# A nanobody against a Clostridium rhodanese domain

The target was a rhodanese domain-containing protein from Clostridium, possibly represented by just one domain.

Target sequence: MKEITTLKLKKIIETNPNTYIIDVRDKIHYDAGHIKNSINVPLYELEDFSTELPRDKDIYVICKVGNKSSNAVLMLNELGFENCINVRGGMLSYDGITEKTVR

Starting nanobody: QVQLVESGGGLVQAGGSLRLSCAASGSISNIRIAGWYRQAPGKQRELVAAITRRGITYYADSVKGRFTISRDNAKNTVYLQMNSLKPGDTAVYYCNLLDFIPRSFEDYWGQGTQVTVSS

Modelled complex:
Amino acid sequence: MKEITTLKLKKIIETNPNTYIIDVRDKIHYDAGHIKNSINVPLYELEDFSTELPRDKDIYVICKVGNKSSNAVLMLNELGFENCINVRGGMLSYDGITEKTVR
Amino acid sequence: QVQLVESGGGLVQAGGSLRLSCAASGSISNIRIAGWYRQAPGKQRELVAAITRRGITYYADSVKGRFTISRDNAKNTVYLQMNSLKPGDTAVYYCNLLDFIPRSFEDYWGQGTQVTVSS
């Protein structure tokens, strides 16, 4: 499984604002704080959402600590995605720019 | 209510083998993914091996070729065969089962089993 650290993800985002990031946490956790421009795809919605995912660019997958996002990458690999990258350490370790969902 | 019972850990000399088992008790219907994680003192928990319902496997690079994950769906049991063990494999090993249910999932973890590899 391809993996990177949260520090490396932060640098990738800083150099490419179009970096494609999915956050597989529940909506409540996503709304409370997430990486700017990341897309919330709770794990149980992932298979249905997969038709929206790009096949021709890297997909960074993040959760709280990296465990559920590992499961997400395995599910996407089974669906034929080859460019999914797990973010080790998850949102708990991420120290870059985050935002909250306005309600 | 589901409980996971891990077994098969212990102390082994380098080059030795262990077979971990993780048996689910209770009502579990649709294990989408089963996995083994490990955590050494002072380190983050890492995914060691995983197997999907369709039998697709993943192995961490550090264990590839030495470890084999398998599952017996009739017994709701997941195995990790660990061969050619190294001192660096010393950790607490955790079984994880992801049970997929409509519009949700259940994420079950075992309590952990110690594996110690002496040089």

The site was mostly helical. In the starting complex, the binder's Ile33, Leu98 and Phe105 lay against a patch formed by target Leu43, Lys68, Asn71, Leu74 and Met75. Binder Arg32 made a salt bridge with target Glu78, which CDR2 also touched, and binder Tyr58 reached target Met1 and Leu74. Residues are numbered sequentially along each chain, without an antibody numbering scheme.

Nothing was measured at the bench; all structures and effects on binding came from a model. Each candidate was built on the best design so far, called the reference, and compared with it.

## CDR3 and CDR1 on the helical face

The first candidate changed Leu98 to Val in CDR3, and predicted affinity fell. Leucine had rested on target Leu43 and Asn71, while the valine variant could not be placed with confidence. Valine is shorter and branches nearer the backbone, so it may have failed to reach that surface. Leu98 was kept.

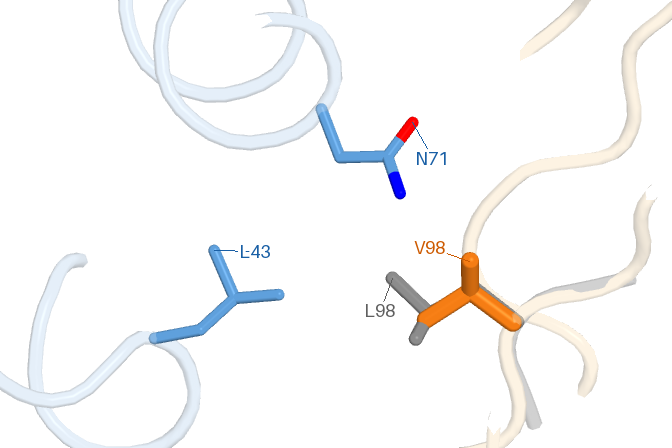
Leu98 to Val beside target Leu43 and Asn71, with the old side chain gray, the new one orange and target residues blue. Throughout, dashed lines are the polar contacts of just the one model drawn; the description keeps to bonds found in a majority of the models.

Changing Tyr58 to Phe together with Phe105 to Val left computed binding about level. Phe58 still met target Met1 and Leu74 without the hydroxyl. Val105 stayed on target Leu43 and exchanged Lys68 for Tyr44. Both replacements offered nonpolar surface, which apparently sufficed, but neither was adopted.

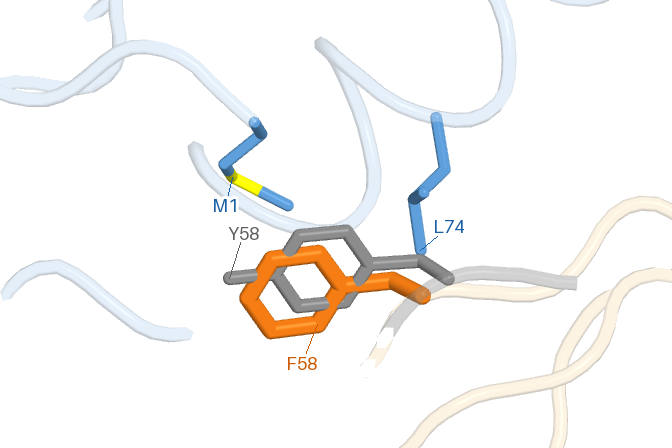
Tyr58 to Phe, with target Met1 and Leu74.

With Ile33 to Val and Phe105 to Ser, the modelled interaction became much weaker. Ile33 had covered target Asn71, Leu74 and Met75, and Phe105 had covered Leu43 and Lys68. No reliable pose emerged for the variant. Both changes removed nonpolar bulk, and this candidate alone could not separate their effects. It was discarded.

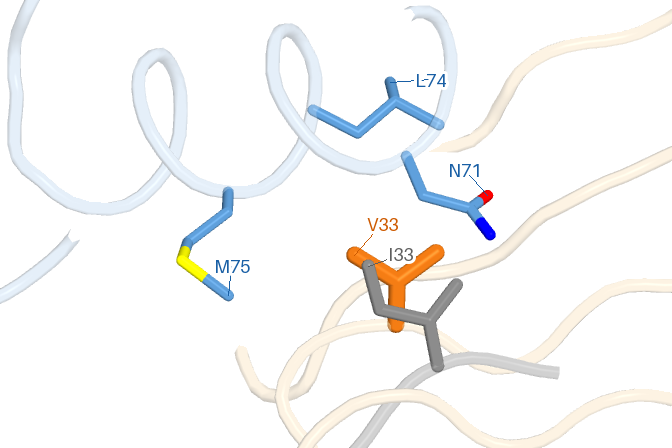
Ile33 to Val, with target Asn71, Leu74 and Met75.

## The rim near Tyr44, Met1 and Glu78

Arg103 to His made no appreciable difference to predicted affinity. Either side chain only grazed target Tyr44, so this CDR3 position probably contributed little. The reference stayed as it was.

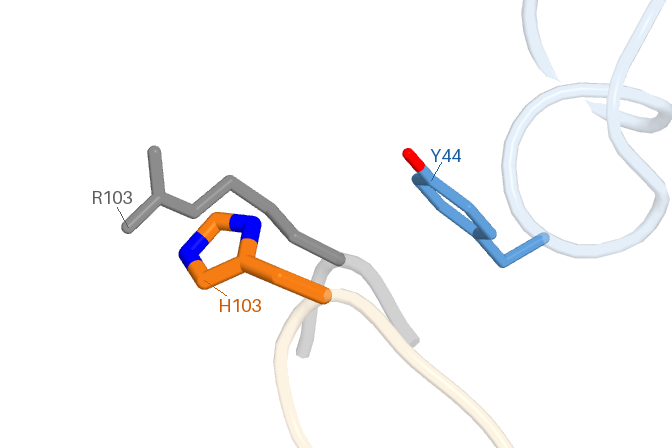
Arg103 to His, with target Tyr44.

The next candidate combined Arg32 to Thr with Tyr58 to Asn, and computed binding held roughly steady. Thr32 gave up the salt bridge to target Glu78 and merely brushed Met75, while Asn58 remained against Met1 and Leu74. Binder Thr52 and Ile56 picked up target Leu74 and Asn77 respectively, and the Arg54 backbone formed a hydrogen bond to Glu78. Binder Phe105 left target Lys68. The new CDR2 contacts may have offset the losses. The changes were not kept.

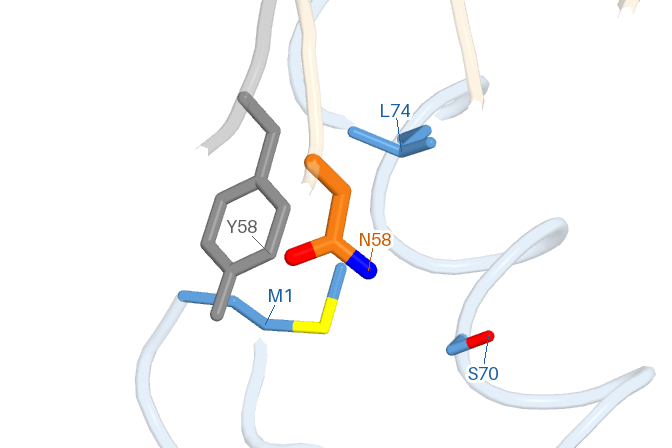
Tyr58 to Asn, with target Met1, Ser70 and Leu74.

## The patch around Leu43 and Met75

Predicted affinity rose when Ile33 to Val was paired with Phe105 to Tyr. Val33 retained target Asn71 and Met75 but no longer reached Leu74, and Tyr105 sat on Leu43 and Lys68 as phenylalanine had. Binder Arg32 gained contact with target Met75, Thr52 with Leu74, and the Arg54 backbone hydrogen-bonded to Glu78, suggesting a small resettling of the loops.

Neither change could take the credit alone. However, this candidate differed from the earlier Val33 variant only at position 105, which pointed to serine as the problem there. It became the reference.

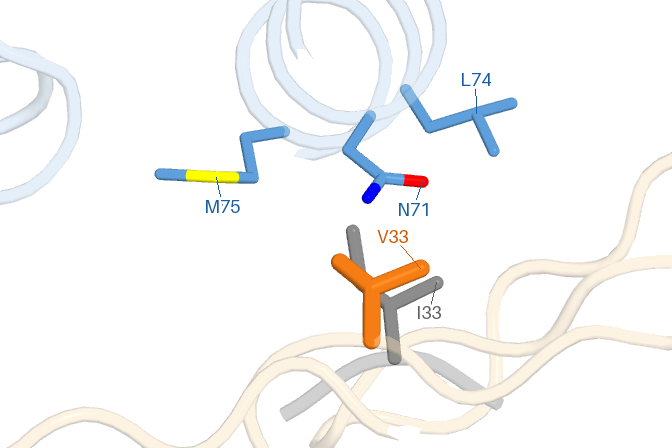
Ile33 to Val, with target Asn71, Leu74 and Met75.

Tyr105 to Arg sent computed binding sharply down. The ring had lain against target Leu43 and Lys68, and with arginine the model found no dependable arrangement. A positive charge probably suited neither the leucine nor the like-charged lysine. Tyr105 stayed.

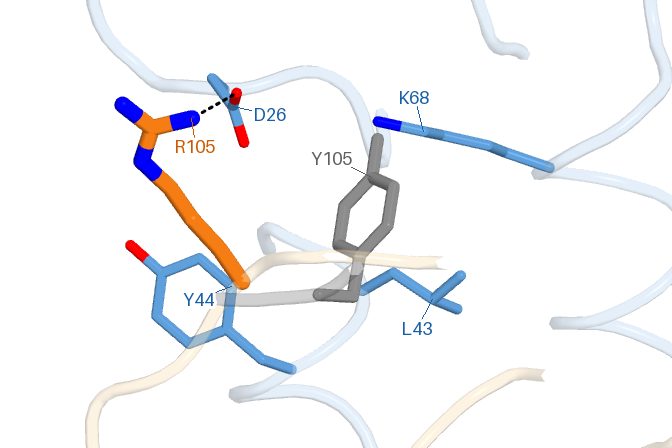
Tyr105 to Arg, with target Asp26, Leu43, Tyr44 and Lys68.

## CDR2 and the tip of CDR3

After Tyr58 to His, the modelled interaction was essentially unchanged. Histidine preserved the contacts with target Met1 and Leu74 and added a hydrogen bond to the Met1 backbone. That bond brought no evident gain, perhaps because water could satisfy the same groups. Tyr58 was retained.

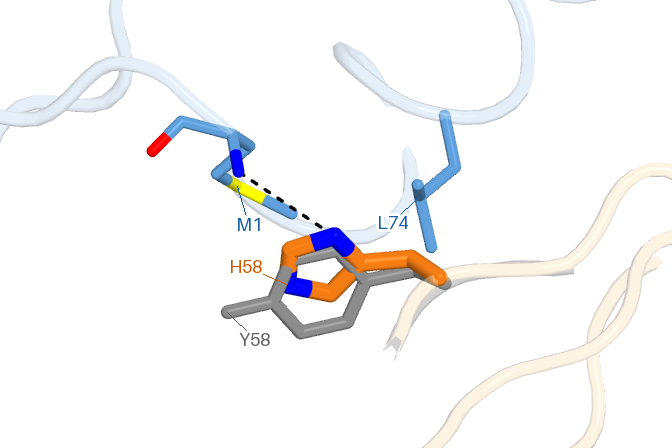
Tyr58 to His, with target Met1 and Leu74.

Predicted affinity was far lower for Ile56 to His combined with Ser104 to Leu. In the reference, Ile56 leaned on target Glu78 and Ser104 lay at the fringe of Tyr44. The variant's position on the target was uncertain, so its contacts could not implicate either change. Both were dropped.

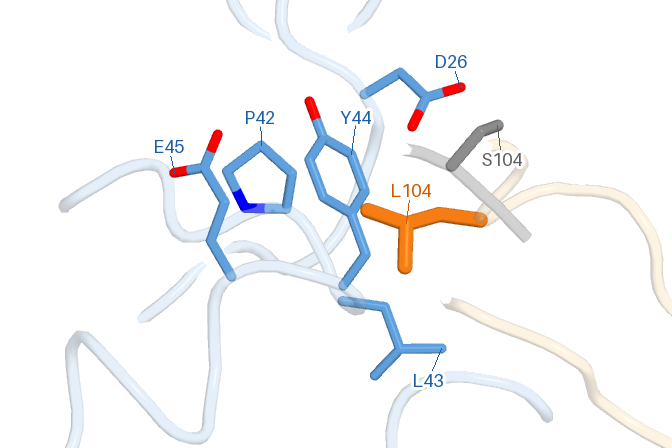
Ser104 to Leu, laid onto the reference pose, with target Asp26, Pro42, Leu43, Tyr44 and Glu45.

Gly55 to Pro left predicted affinity much where it was. Glycine had skimmed target Glu78, and proline made no consistent contact. Binder Arg53 and Arg54 gained hydrogen bonds with Glu78, through the backbone of Arg53 and to the backbone of Glu78 respectively. The loop seemed to accept a stiffer residue without benefit, and Gly55 remained.

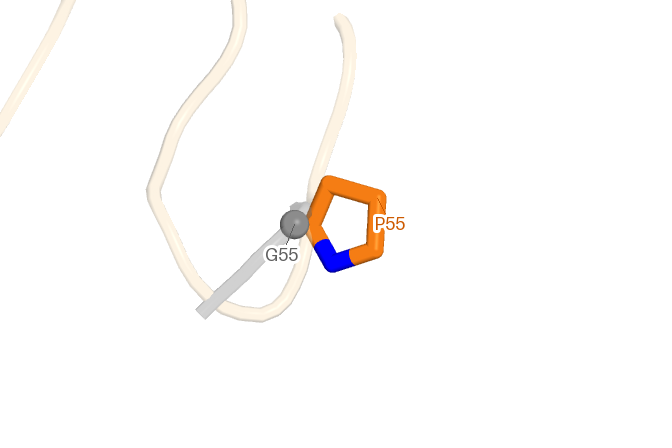
Gly55 to Pro, with no target residue close enough to be drawn.

Ser104 to Leu on its own lowered computed binding greatly. Like serine, leucine hardly met target Tyr44, and elsewhere binder Val33 lost target Met75. These contacts did not explain so large an effect; CDR3 may need a small or polar residue here to hold its shape. Leu104 could therefore account for the earlier paired result, leaving His56 unjudged. The change was rejected.

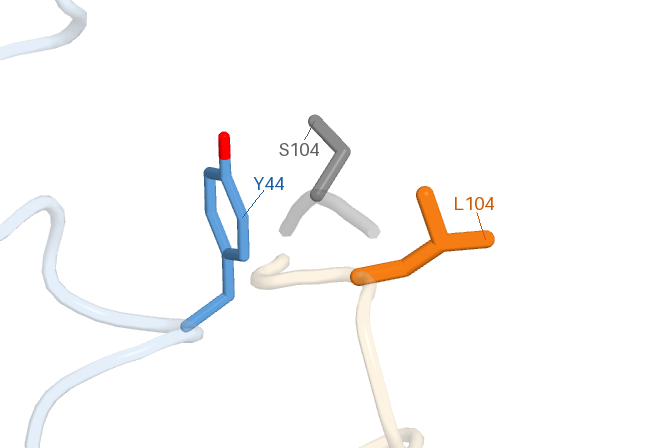
Ser104 to Leu, with target Tyr44.

The modelled interaction got stronger with Ile56 to Phe. Isoleucine had touched only target Glu78, whereas the ring spread across Leu74, Asn77 and Glu78. The broader coverage plausibly outweighed the loss of binder Tyr37's contact with target Asn67 and of the Arg54 backbone bond to Glu78. This candidate became the reference.

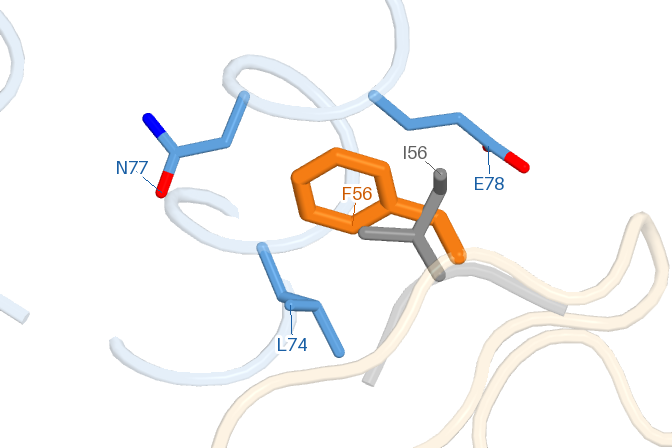
Ile56 to Phe, with target Leu74, Asn77 and Glu78.

## CDR3 and the neighbouring framework

Phe100 to Lys raised predicted affinity. Phenylalanine had covered target Leu43, Tyr44 and Met75, yet lysine held no lasting contact with the target. Binder Tyr105 left target Lys68 and now occupied the surface Phe100 had vacated. Binder Asp107 lost its salt bridge to Lys68, Val33 reached target Leu74, and framework Gln44 gained packing and a hydrogen bond with target Arg88.

The gain probably came from this rearrangement, with one ring on the patch perhaps allowing a better overall fit. Lys100 was carried into the new reference.

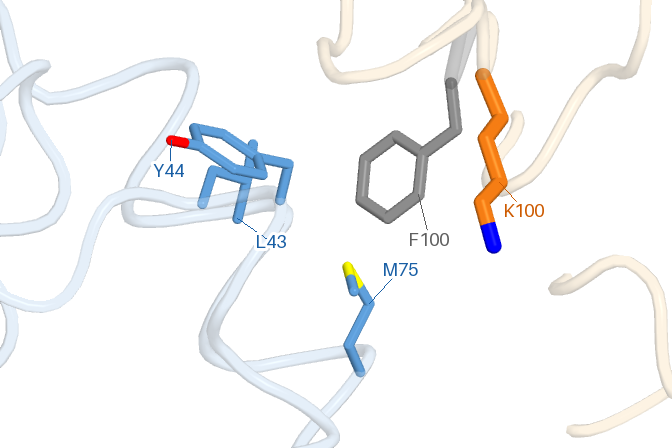
Phe100 to Lys, with target Leu43, Tyr44 and Met75.

For Phe56 to Glu with Asp107 to Asn, predicted affinity fell steeply. Phe56 had been resting on target Asn77 and Glu78; glutamate lost Asn77 and put a negative charge beside Glu78. Asn107 left target Lys68 and hydrogen-bonded to Asn67, as did binder Tyr37 and Asn96. The Val33 contact with Leu74 and the Gln44 contacts with Arg88 disappeared. Charge repulsion was a likely cause, although the changes were not separated. Neither was kept.

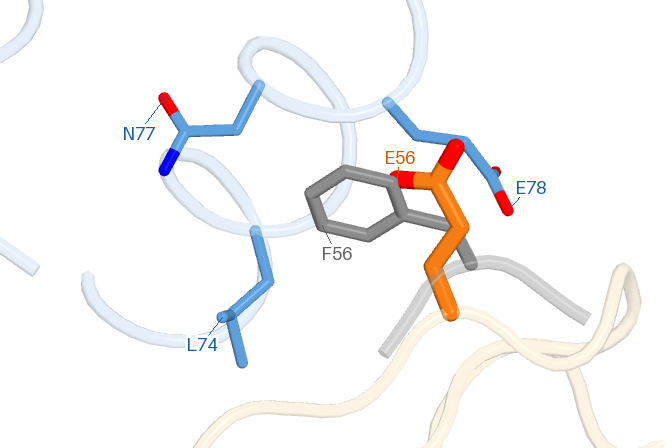
Phe56 to Glu, with target Leu74, Asn77 and Glu78.

Computed binding went far down with Leu98 to Ala. Leucine's packing against target Leu43 and Asn71 gave way to a complex the model could not settle. As with valine, a shorter side chain probably left a gap in the interface, and the reference stood.

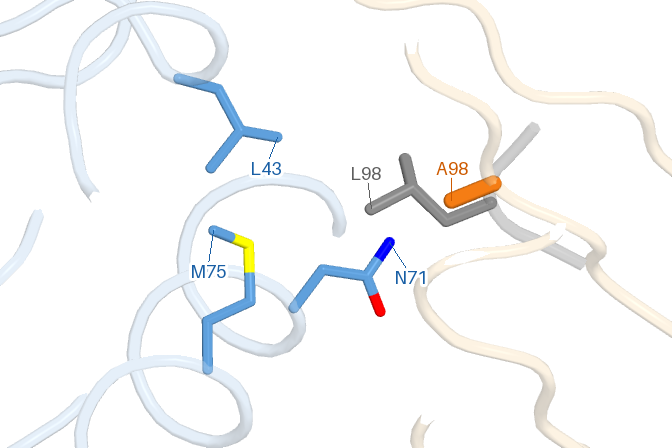
Leu98 to Ala, with target Leu43, Asn71 and Met75.

Reverting Tyr105 to Phe kept the modelled interaction about as strong. Both rings covered target Leu43, Tyr44 and Met75, and Phe105 added a hydrogen bond from its backbone to Lys68. The hydroxyl appeared dispensable in this setting, but the reference kept tyrosine.

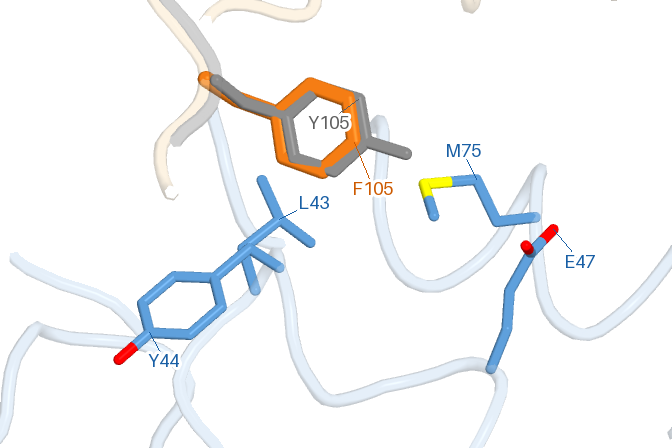
Tyr105 to Phe, with target Leu43, Tyr44, Glu47 and Met75.

Leu98 to Asn made predicted affinity much lower. Where leucine had pressed on target Leu43 and Asn71, asparagine only brushed these and Met75. Binder Lys100 gained a salt bridge with target Glu47, but Val33 lost Leu74, and Gln44 and Arg45 lost contacts with target Arg88. Asparagine branches like leucine but is polar, which suggested that the position needed nonpolar character as well as reach. It was not adopted.

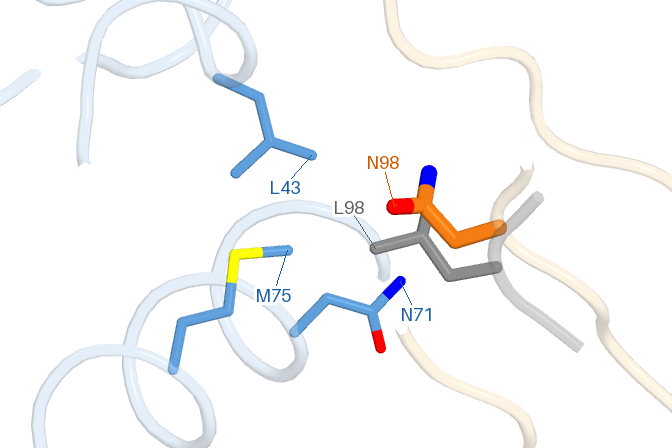
Leu98 to Asn, with target Leu43, Asn71 and Met75.

## The interface as a whole

The best design carried Ile33 to Val, Ile56 to Phe, Phe100 to Lys and Phe105 to Tyr. Its predicted affinity was far higher than that of the starting nanobody, and its interface was modelled with confidence.

Final nanobody: QVQLVESGGGLVQAGGSLRLSCAASGSISNIRVAGWYRQAPGKQRELVAAITRRGFTYYADSVKGRFTISRDNAKNTVYLQMNSLKPGDTAVYYCNLLDKIPRSYEDYWGQGTQVTVSS

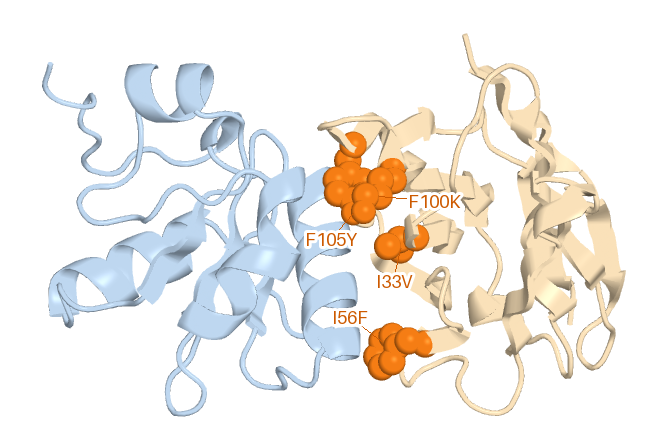
The final complex, with the target pale blue, the binder pale orange and the changed side chains as orange spheres.

The predictions favored nonpolar coverage of the target's helical face. Binder position 98 wanted leucine against target Leu43 and Asn71, since every shorter or polar replacement did worse. Position 105 suited an aromatic ring over Leu43, Tyr44 and Met75; valine was tolerated in an earlier pairing, while serine and arginine were disfavored. Lysine, off the target surface, was preferred to phenylalanine at 100, and valine fitted at 33 against Asn71 and Leu74.

Around target Glu78, the predictions favored a broad ring at binder position 56. Arg32 supplied salt bridges to target Glu47 and Glu78 in the final design, though it had been replaceable in one earlier pairing. Positions 55, 58 and 103 accepted the alternatives tried, and the framework extended the interface to target Asn67, Ser70 and Arg88. By these predictions, a binder should avoid leucine at 104, any trimming of Leu98, a small polar or positive side chain at 105 and, probably, a negative charge beside Glu78.